Changing a nanobody against a bacterial HNH endonuclease

The nanobody covered a patch of the HNH endonuclease where two helical stretches, far apart in sequence, came together with their adjoining loops. Every binding outcome below came from computation, as did every structure, and none was measured.

Target: MSELSWAELVRRVHERANLLCEYCQTSQRITGQAMHVDHIDPDGDDSLDNLCLSCSNCNMSKARATSAVDPETGERVSLFNPRTQNWSEYFEWMPDGIVLRGLTPVGRATIQRLKINRDRMLGTRANWVFFGLHPPK

Starting nanobody: QVQLVESGGGLVRTGGSLRLSCAASGSISRKNVMKWYRQAPGLQREWIATIISSRFTYYASSVEGRFTGSRENEETVYLYLNNLEPEDTAVYYCEVFDVRTQTDYWGQGTQVTVSS

A model of the two together, with the target as the first chain:
């Protein structure tokens, strides 16, 4: 049973994610703004197993959703879960480093639901790529 | 072996201005992100600005429009503090993230005190 304060949970979530949004890999090191500690399942507990780090775009777009429709197959699937799924199995950066590609129904549904490739995000990532700051790694 | 040295702090009256500078010494990579934070007594450290280049900056809402960052080169950034208010009183810290080495470095801070 966890007895960690919310402040300590927030600190650990940031550390675990290496300051990256666990959906789109937006980096706090680039923006400086603290990201959101988000409940993967909004009806779940406050444990580290149900928490992730997310940028404002992904957090606000996801809201309380846990599933979405894959635009390619039309199938409703669960959103990507950063605690139980490996990011690289669901997503990859296109060669330009700007567009995120979904590799699976879950990856595509997540990209669409969280609006990861909306025009504002593409423009922002183009600037980061120009300065050699994105993608991470 | 990167060291950051902040300077330019001091005592200033409300409405006054200061220029802070942060200079990196040692082998800092050309691709780096320099940021400013501040910490008022009894409060947590607060991010206030990120300076990627003079034309590509981010600001916290609490300072936007009053503070302006600029970048002289890969090793030096400035933060212009205008229209200072007593709540701007804090130790101001520079931090750099070196993209090549994936390493964060922190300066020791410079005190800014705004009197009424």
């Amino acid at each position: 049973m966890s007895e960690l304060s919310w402040a300590e949970l927030v600190r650990r979530v940031h550390e675990r994610a290496n300051l990256l949004c666990e959906y789109c890999q937006t980096s706090q090191r680039i923006t400086g703004q603290a990201m959101h500690v988000d409940h993967i399942d909004p009806d779940g507990d406050d444990s580290l197993d149900n928490l992730c780090l997310s940028c404002s775009n992904c957090n606000m777009s996801k809201a309380r959703a846990t599933s979405a429709v894959d635009p390619e197959t039309g199938e409703r699937v669960s959103l990507f879960n950063p605690r139980t799924q490996n990011w690289s199995e669901y997503f990859e950066w296109m060669p330009d480093g700007i567009v995120l590609r979904g590799l699976t129904p879950v990856g595509r549904a997540t990209i669409q639901r969280l609006k990861i490739n909306r025009d504002r995000m593409l423009g922002t990532r183009a600037n980061w790529v120009f300065f050699g700051l994105h993608p991470p790694k | 072996q990167v060291q950051l040295v902040e300077s330019g702090g001091g005592l200033v009256r409300t409405g006054g201005s200061l220029r802070l500078s942060c200079a990196a010494s040692g082998s800092i990579s050309r691709k780096n992100v320099m940021k400013w934070y501040r910490q008022a007594p009894g409060l947590q450290r607060e991010w206030i600005a990120t300076i990627i280049s003079s034309r590509f900056t981010y600001y916290a809402s609490s300072v936007e429009g009053r503070f302006t960052g600029s970048r002289e080169n890969e090793e030096t950034v400035y933060l212009y503090l205008n229209n200072l208010e007593p709540e701007d009183t804090a130790v101001y810290y520079c931090e750099v993230f070196d993209v090549r080495t994936q390493t964060d470095y922190w300066g020791q801070g410079t005190q800014v005190t705004v009197s009424s």

Numbering runs sequentially along each chain, with no antibody scheme. The patch included target R29, I30, T31, N127, W128 and F131 in the helices, and G32, Q33, G132 and L133 in the loops. Each design was made from, and compared with, the best one so far, called the template. All changes were in the nanobody.

1. R100A shortened a CDR3 arginine that had no steady contact with the target. The design ranked better and became the template. A100 made no lasting contact either, so the interface did not explain the gain. Removing a positive charge may have helped indirectly.

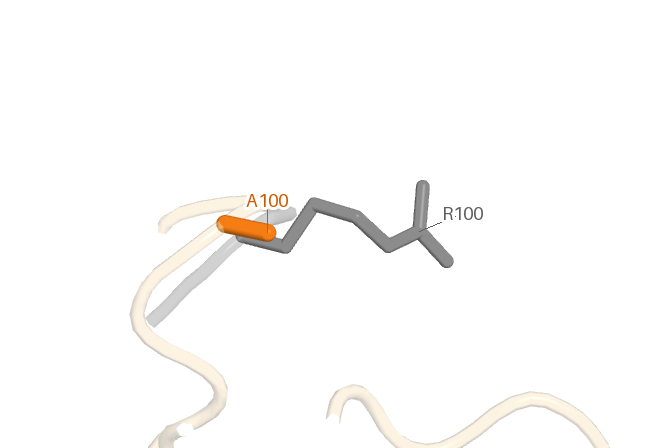
R100A, with no target residue near enough to draw; close-ups show the old side chain in gray, the new one in orange and target residues in blue. Throughout, dashed lines are the polar contacts of just the one model drawn; the discussion ignores those that don't recur across predictions.

2. T50Q/F97P changed CDR2 and CDR3 together. T50 had rested against target T31 and hydrogen-bonded to its backbone, while F97 had leaned on target R29. The result was a large predicted loss, with no reliable binding pose. Glutamine may have been too long for that close hydrogen bond, and proline both removed the aromatic ring and constrained the backbone. Either could have been responsible.

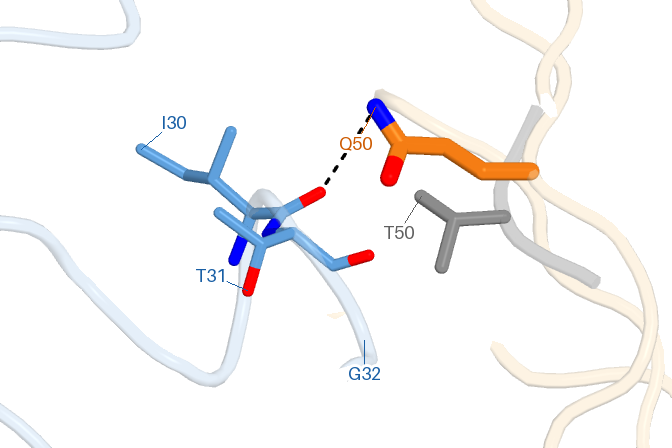
T50Q beside target I30, T31 and G32.

3. K35R/F56T replaced a CDR1 lysine that lay against target R29 and hydrogen-bonded to its backbone, and a CDR2 phenylalanine that covered target N127, W128 and F131. It scored far below the template, and its placement was uncertain. Arginine kept the charge but may have been too bulky, while threonine offered much less surface to the target's aromatic rings. The two effects could not be separated.

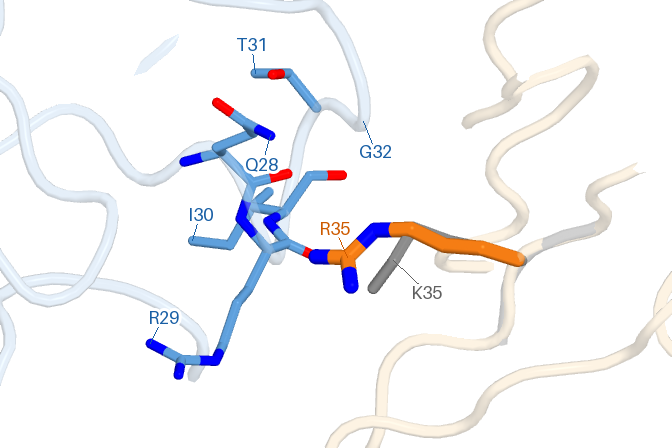
K35R, overlaid on the template's pose, with target Q28, R29, I30, T31 and G32.

4. D104P put proline in place of the CDR3 aspartate that formed a salt bridge with target R29. The modelled interaction got much weaker, and no convincing complex emerged. Losing the negative partner for R29 was a likely cause, though proline could also have distorted the loop.

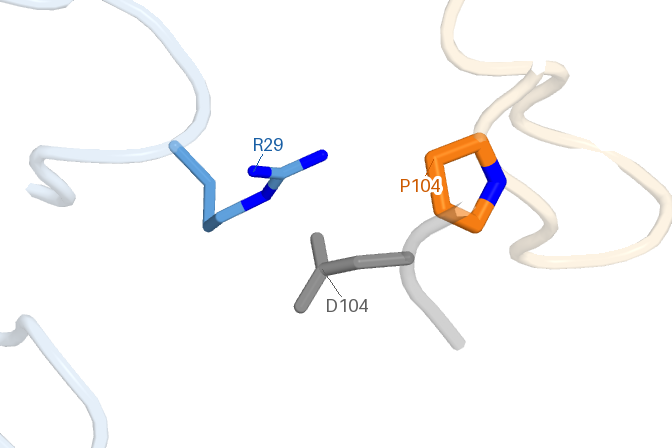
D104P next to target R29.

5. V33R changed a CDR1 valine that sat against target I30 and L133. This design ranked far worse and had no dependable pose. A long, charged side chain probably fitted poorly between those hydrophobic residues, especially with the positive target R29 nearby.

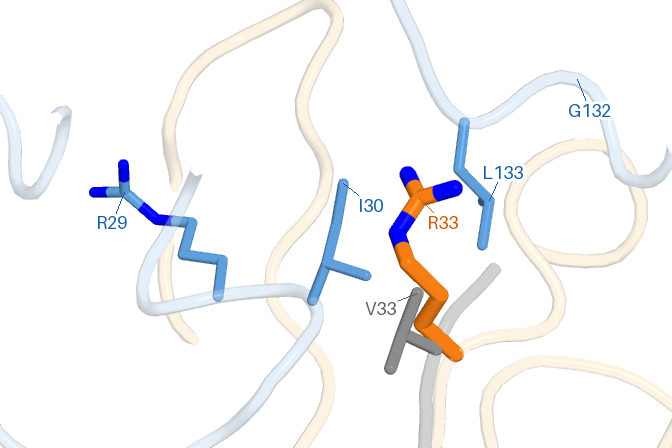
V33R, overlaid on the template's pose, with target R29, I30, G132 and L133.

6. K31H/F56Y altered the CDR1 lysine touching target G132 and added a hydroxyl to the CDR2 ring over target N127, W128 and F131. It scored about level with the template, which was kept. H31 still touched G132 and added a hydrogen bond to the backbone of F131, while Y56 held on to N127 and F131 but lost W128. The changes may have offset each other, or each may have mattered little.

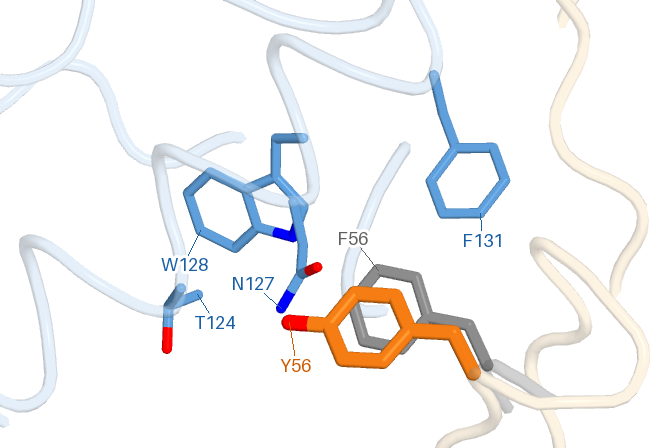
F56Y among target T124, N127, W128 and F131.

7. T50M swapped out only the CDR2 threonine that touched target T31 and hydrogen-bonded to its backbone. A large predicted loss followed. The nanobody took a different pose, with M50 against target I98, away from its original partner. Methionine is longer and lacks a hydroxyl, so this suggested, in line with design 2, that the original pose needed a small polar residue here.

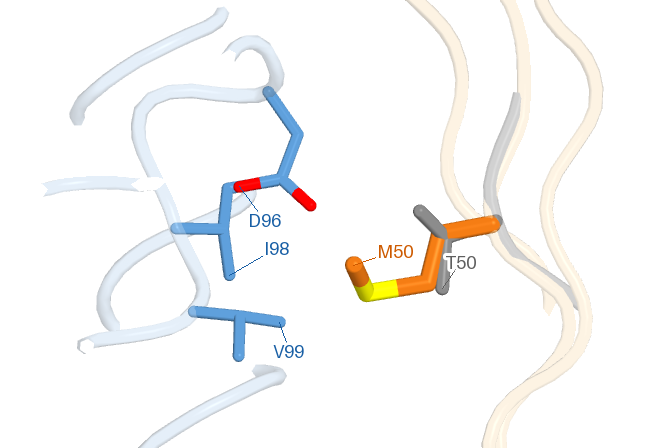
T50M with target D96, I98 and V99, the template overlaid on the variant's pose.

8. D104N turned the CDR3 aspartate paired with target R29 into a neutral amide of nearly the same shape. It scored far below the template. N104 still hydrogen-bonded to R29, but the salt bridge was gone. Nanobody F97 picked up target I30, while K31 left target G132 and K35 stopped lying against R29. Such a large effect from so modest a change pointed to the charge itself as what mattered.

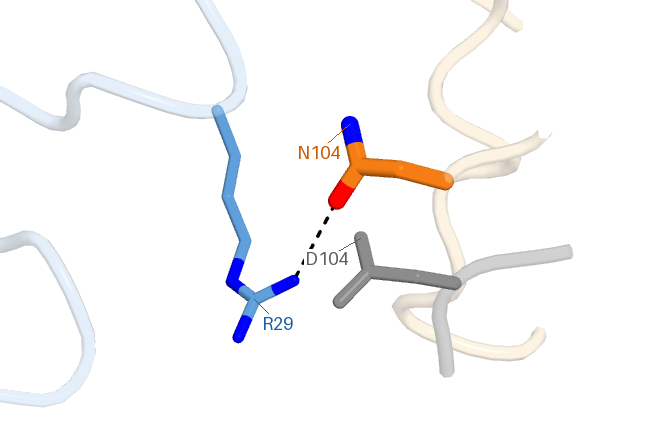
D104N facing target R29.

9. T103E added a negative charge in CDR3, at a threonine with no persistent target contact. The ranking hardly moved, and the template stayed. E103 did not engage the target either, and nanobody K35 lost its packing against target R29. An acid next door to D104 apparently added little without a partner in reach.

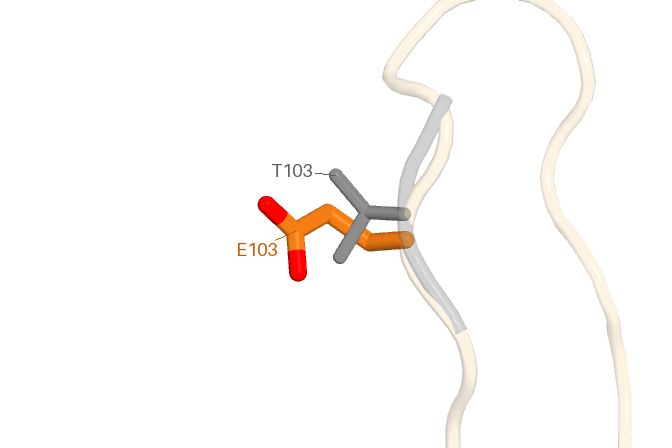
T103E, with no target residue within drawing distance.

10. D104G removed the CDR3 side chain that made the salt bridge to target R29. The modelled interaction became far weaker, with no trustworthy pose. Glycine may have loosened the loop, but the simplest explanation, shared with proline and asparagine, was the missing negative charge.

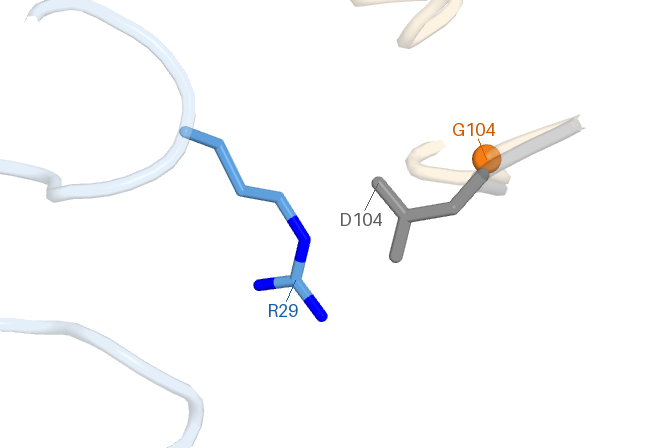
D104G, overlaid on the template's pose, near target R29.

11. Y58W/D104Y enlarged the CDR2 tyrosine that touched target T31 and hydrogen-bonded to target W128, and replaced the CDR3 aspartate paired with target R29. The design ranked much worse and could not be placed with confidence. Given the single changes at 104, losing the aspartate could have been enough, so this said little about tryptophan at 58.

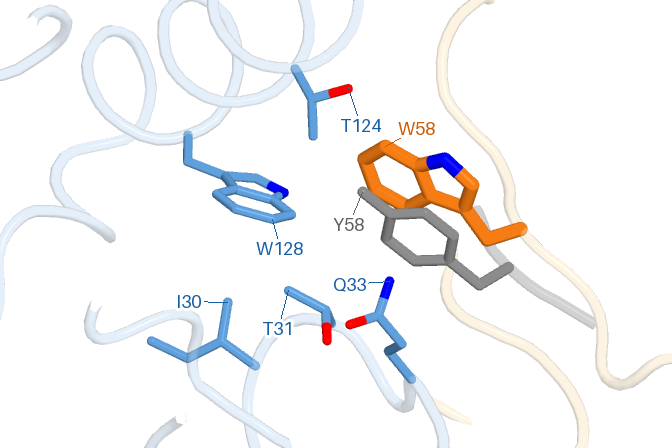
Y58W with target I30, T31, Q33, T124 and W128.

12. K31Y placed an aromatic ring at the CDR1 position where lysine had touched target G132. There was no clear predicted gain or loss, and the change was not kept. Y31 reached target F131 as well as G132, but the extra contact brought no evident benefit. Together with design 6, this suggested a tolerant position.

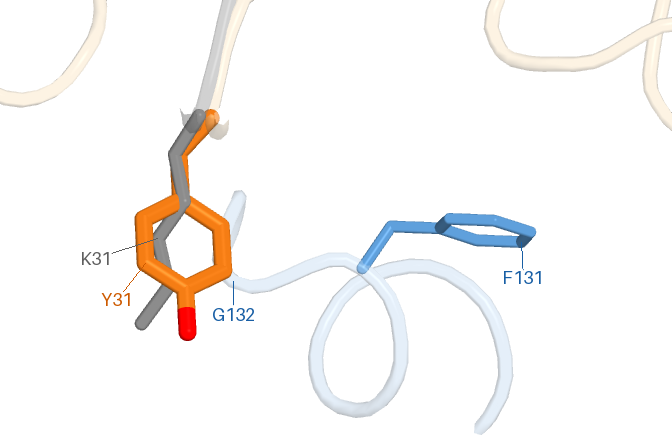
K31Y beside target F131 and G132.

13. F97Y added a hydroxyl to the CDR3 ring lying against target R29. It ranked about the same as the template, which was retained. Y97 stayed on R29 and also touched target I30, while nanobody K35 no longer packed against R29. Either ring could presumably provide a flat face for the arginine to rest on.

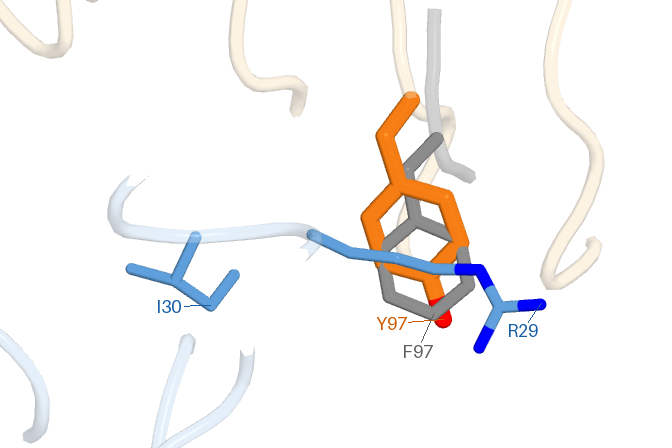
F97Y with target R29 and I30.

14. F56H/Y58F changed two CDR2 rings: F56 had covered target N127, W128 and F131, and Y58 had touched target T31 and hydrogen-bonded to W128. The predicted loss was large, and no pose was well supported. Histidine is smaller and more polar than phenylalanine, and F58 lacked the hydroxyl for hydrogen bonding. Staying aromatic was evidently not enough, although the loss could not be assigned to one position.

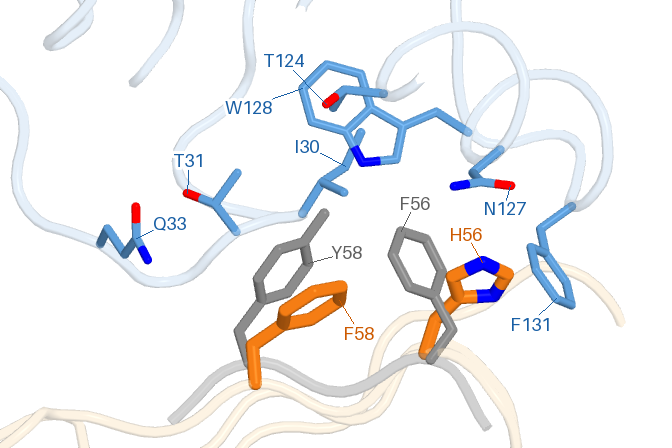
F56H/Y58F, overlaid on the template's pose, with target I30, T31, Q33, T124, N127, W128 and F131.

15. K31I/T57I put isoleucine at the CDR1 lysine touching target G132 and at a CDR2 threonine with no steady target contact. It scored above the template and replaced it, carrying R100A along. I31 kept the contact with G132, I57 stayed clear of the target, and nanobody K35 lost its packing against target R29. These contacts did not account for the gain. I57 might have steadied the strand between F56 and Y58, or I31 might have suited the edge of the hydrophobic patch, but neither was tested alone.

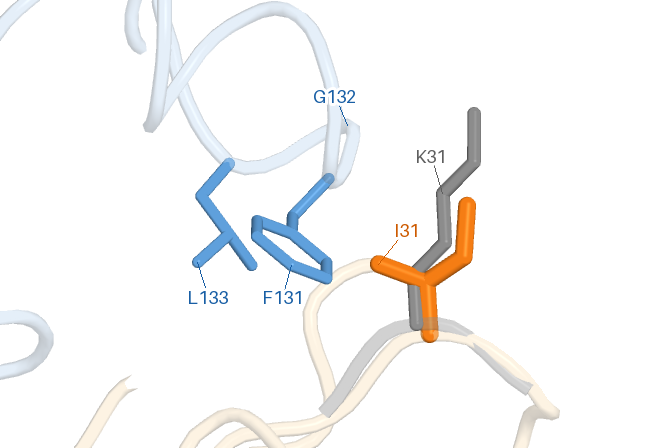
K31I near target F131, G132 and L133.

16. V33F/V99W enlarged two valines: V33 in CDR1 had rested on target L133, and V99 in CDR3 had only grazed target G132, L133 and K137. The modelled interaction weakened sharply, leaving no credible pose. Two big rings probably overcrowded the area around L133. That fitted the result for arginine at 33, though W99 could also have caused the loss.

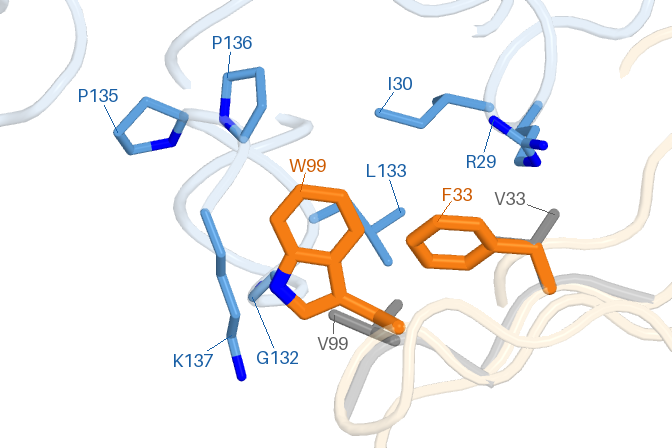
V33F/V99W, overlaid on the template's pose, with target R29, I30, G132, L133, P135, P136 and K137.

17. S53E lengthened and charged a CDR2 serine that lay against target F131. The design ranked worse and was dropped. E53 still touched F131, but nanobody I31 lost target G132 and F56 lost target W128, while V33 and F97 gained target I30. A carboxylate is a poor partner for an aromatic face, and it may have nudged the nanobody out of position.

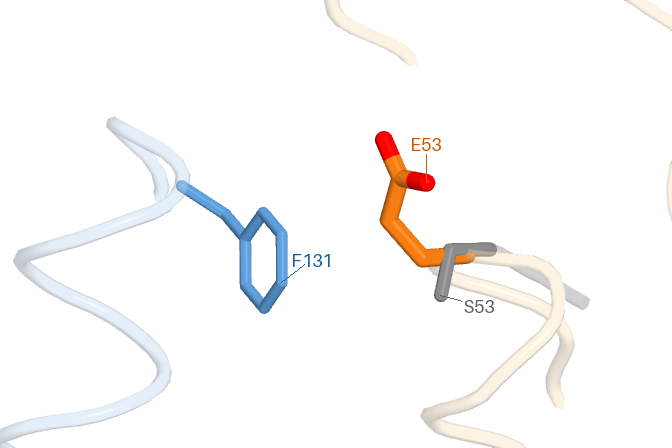
S53E beside target F131.

The best overall was design 15, carrying K31I/T57I/R100A. It ranked far better than the starting nanobody, and its interface was predicted with moderate confidence.

Final nanobody: QVQLVESGGGLVRTGGSLRLSCAASGSISRINVMKWYRQAPGLQREWIATIISSRFIYYASSVEGRFTGSRENEETVYLYLNNLEPEDTAVYYCEVFDVATQTDYWGQGTQVTVSS

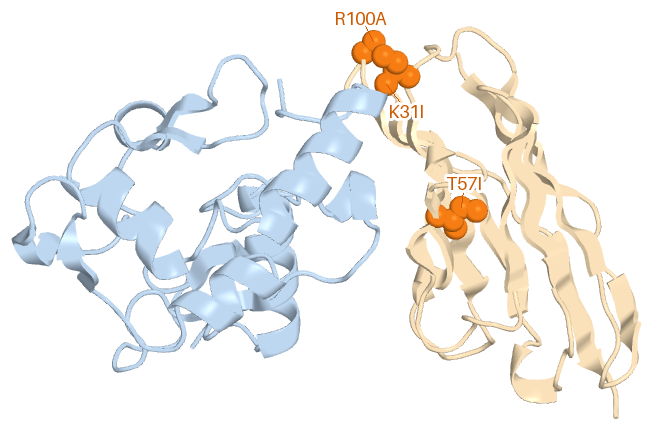
The final complex, with the target in pale blue, the nanobody in pale orange and side chains that differ from the start as orange spheres.

Against this target, the predictions favored preserving the central contacts, since the gains came from changes at the rim or away from the interface. The clearest need was a negative charge for target R29, supplied by nanobody D104. Around that salt bridge, phenylalanine or tyrosine served at 97, and K35 hydrogen-bonded to the R29 backbone. Target T31 appeared to want a small hydrogen-bonding partner like T50, while framework W47, which was never varied, covered target G32 and Q33.

On the hydrophobic side of the patch, the predictions favored compact V33 against target L133 and small, uncharged S53 against target F131, with the unvaried I52 touching both. F56 covered target N127, W128 and F131, and Y58 hydrogen-bonded to W128, though these two rings, like K35, were only changed in pairs. Position 31 accepted varied side chains. What the predictions argued against was losing the acid at 104, longer residues at 50, a bulky charged residue at 33, large rings at both 33 and 99, glutamate at 53, and weakening the rings at 56 and 58 together.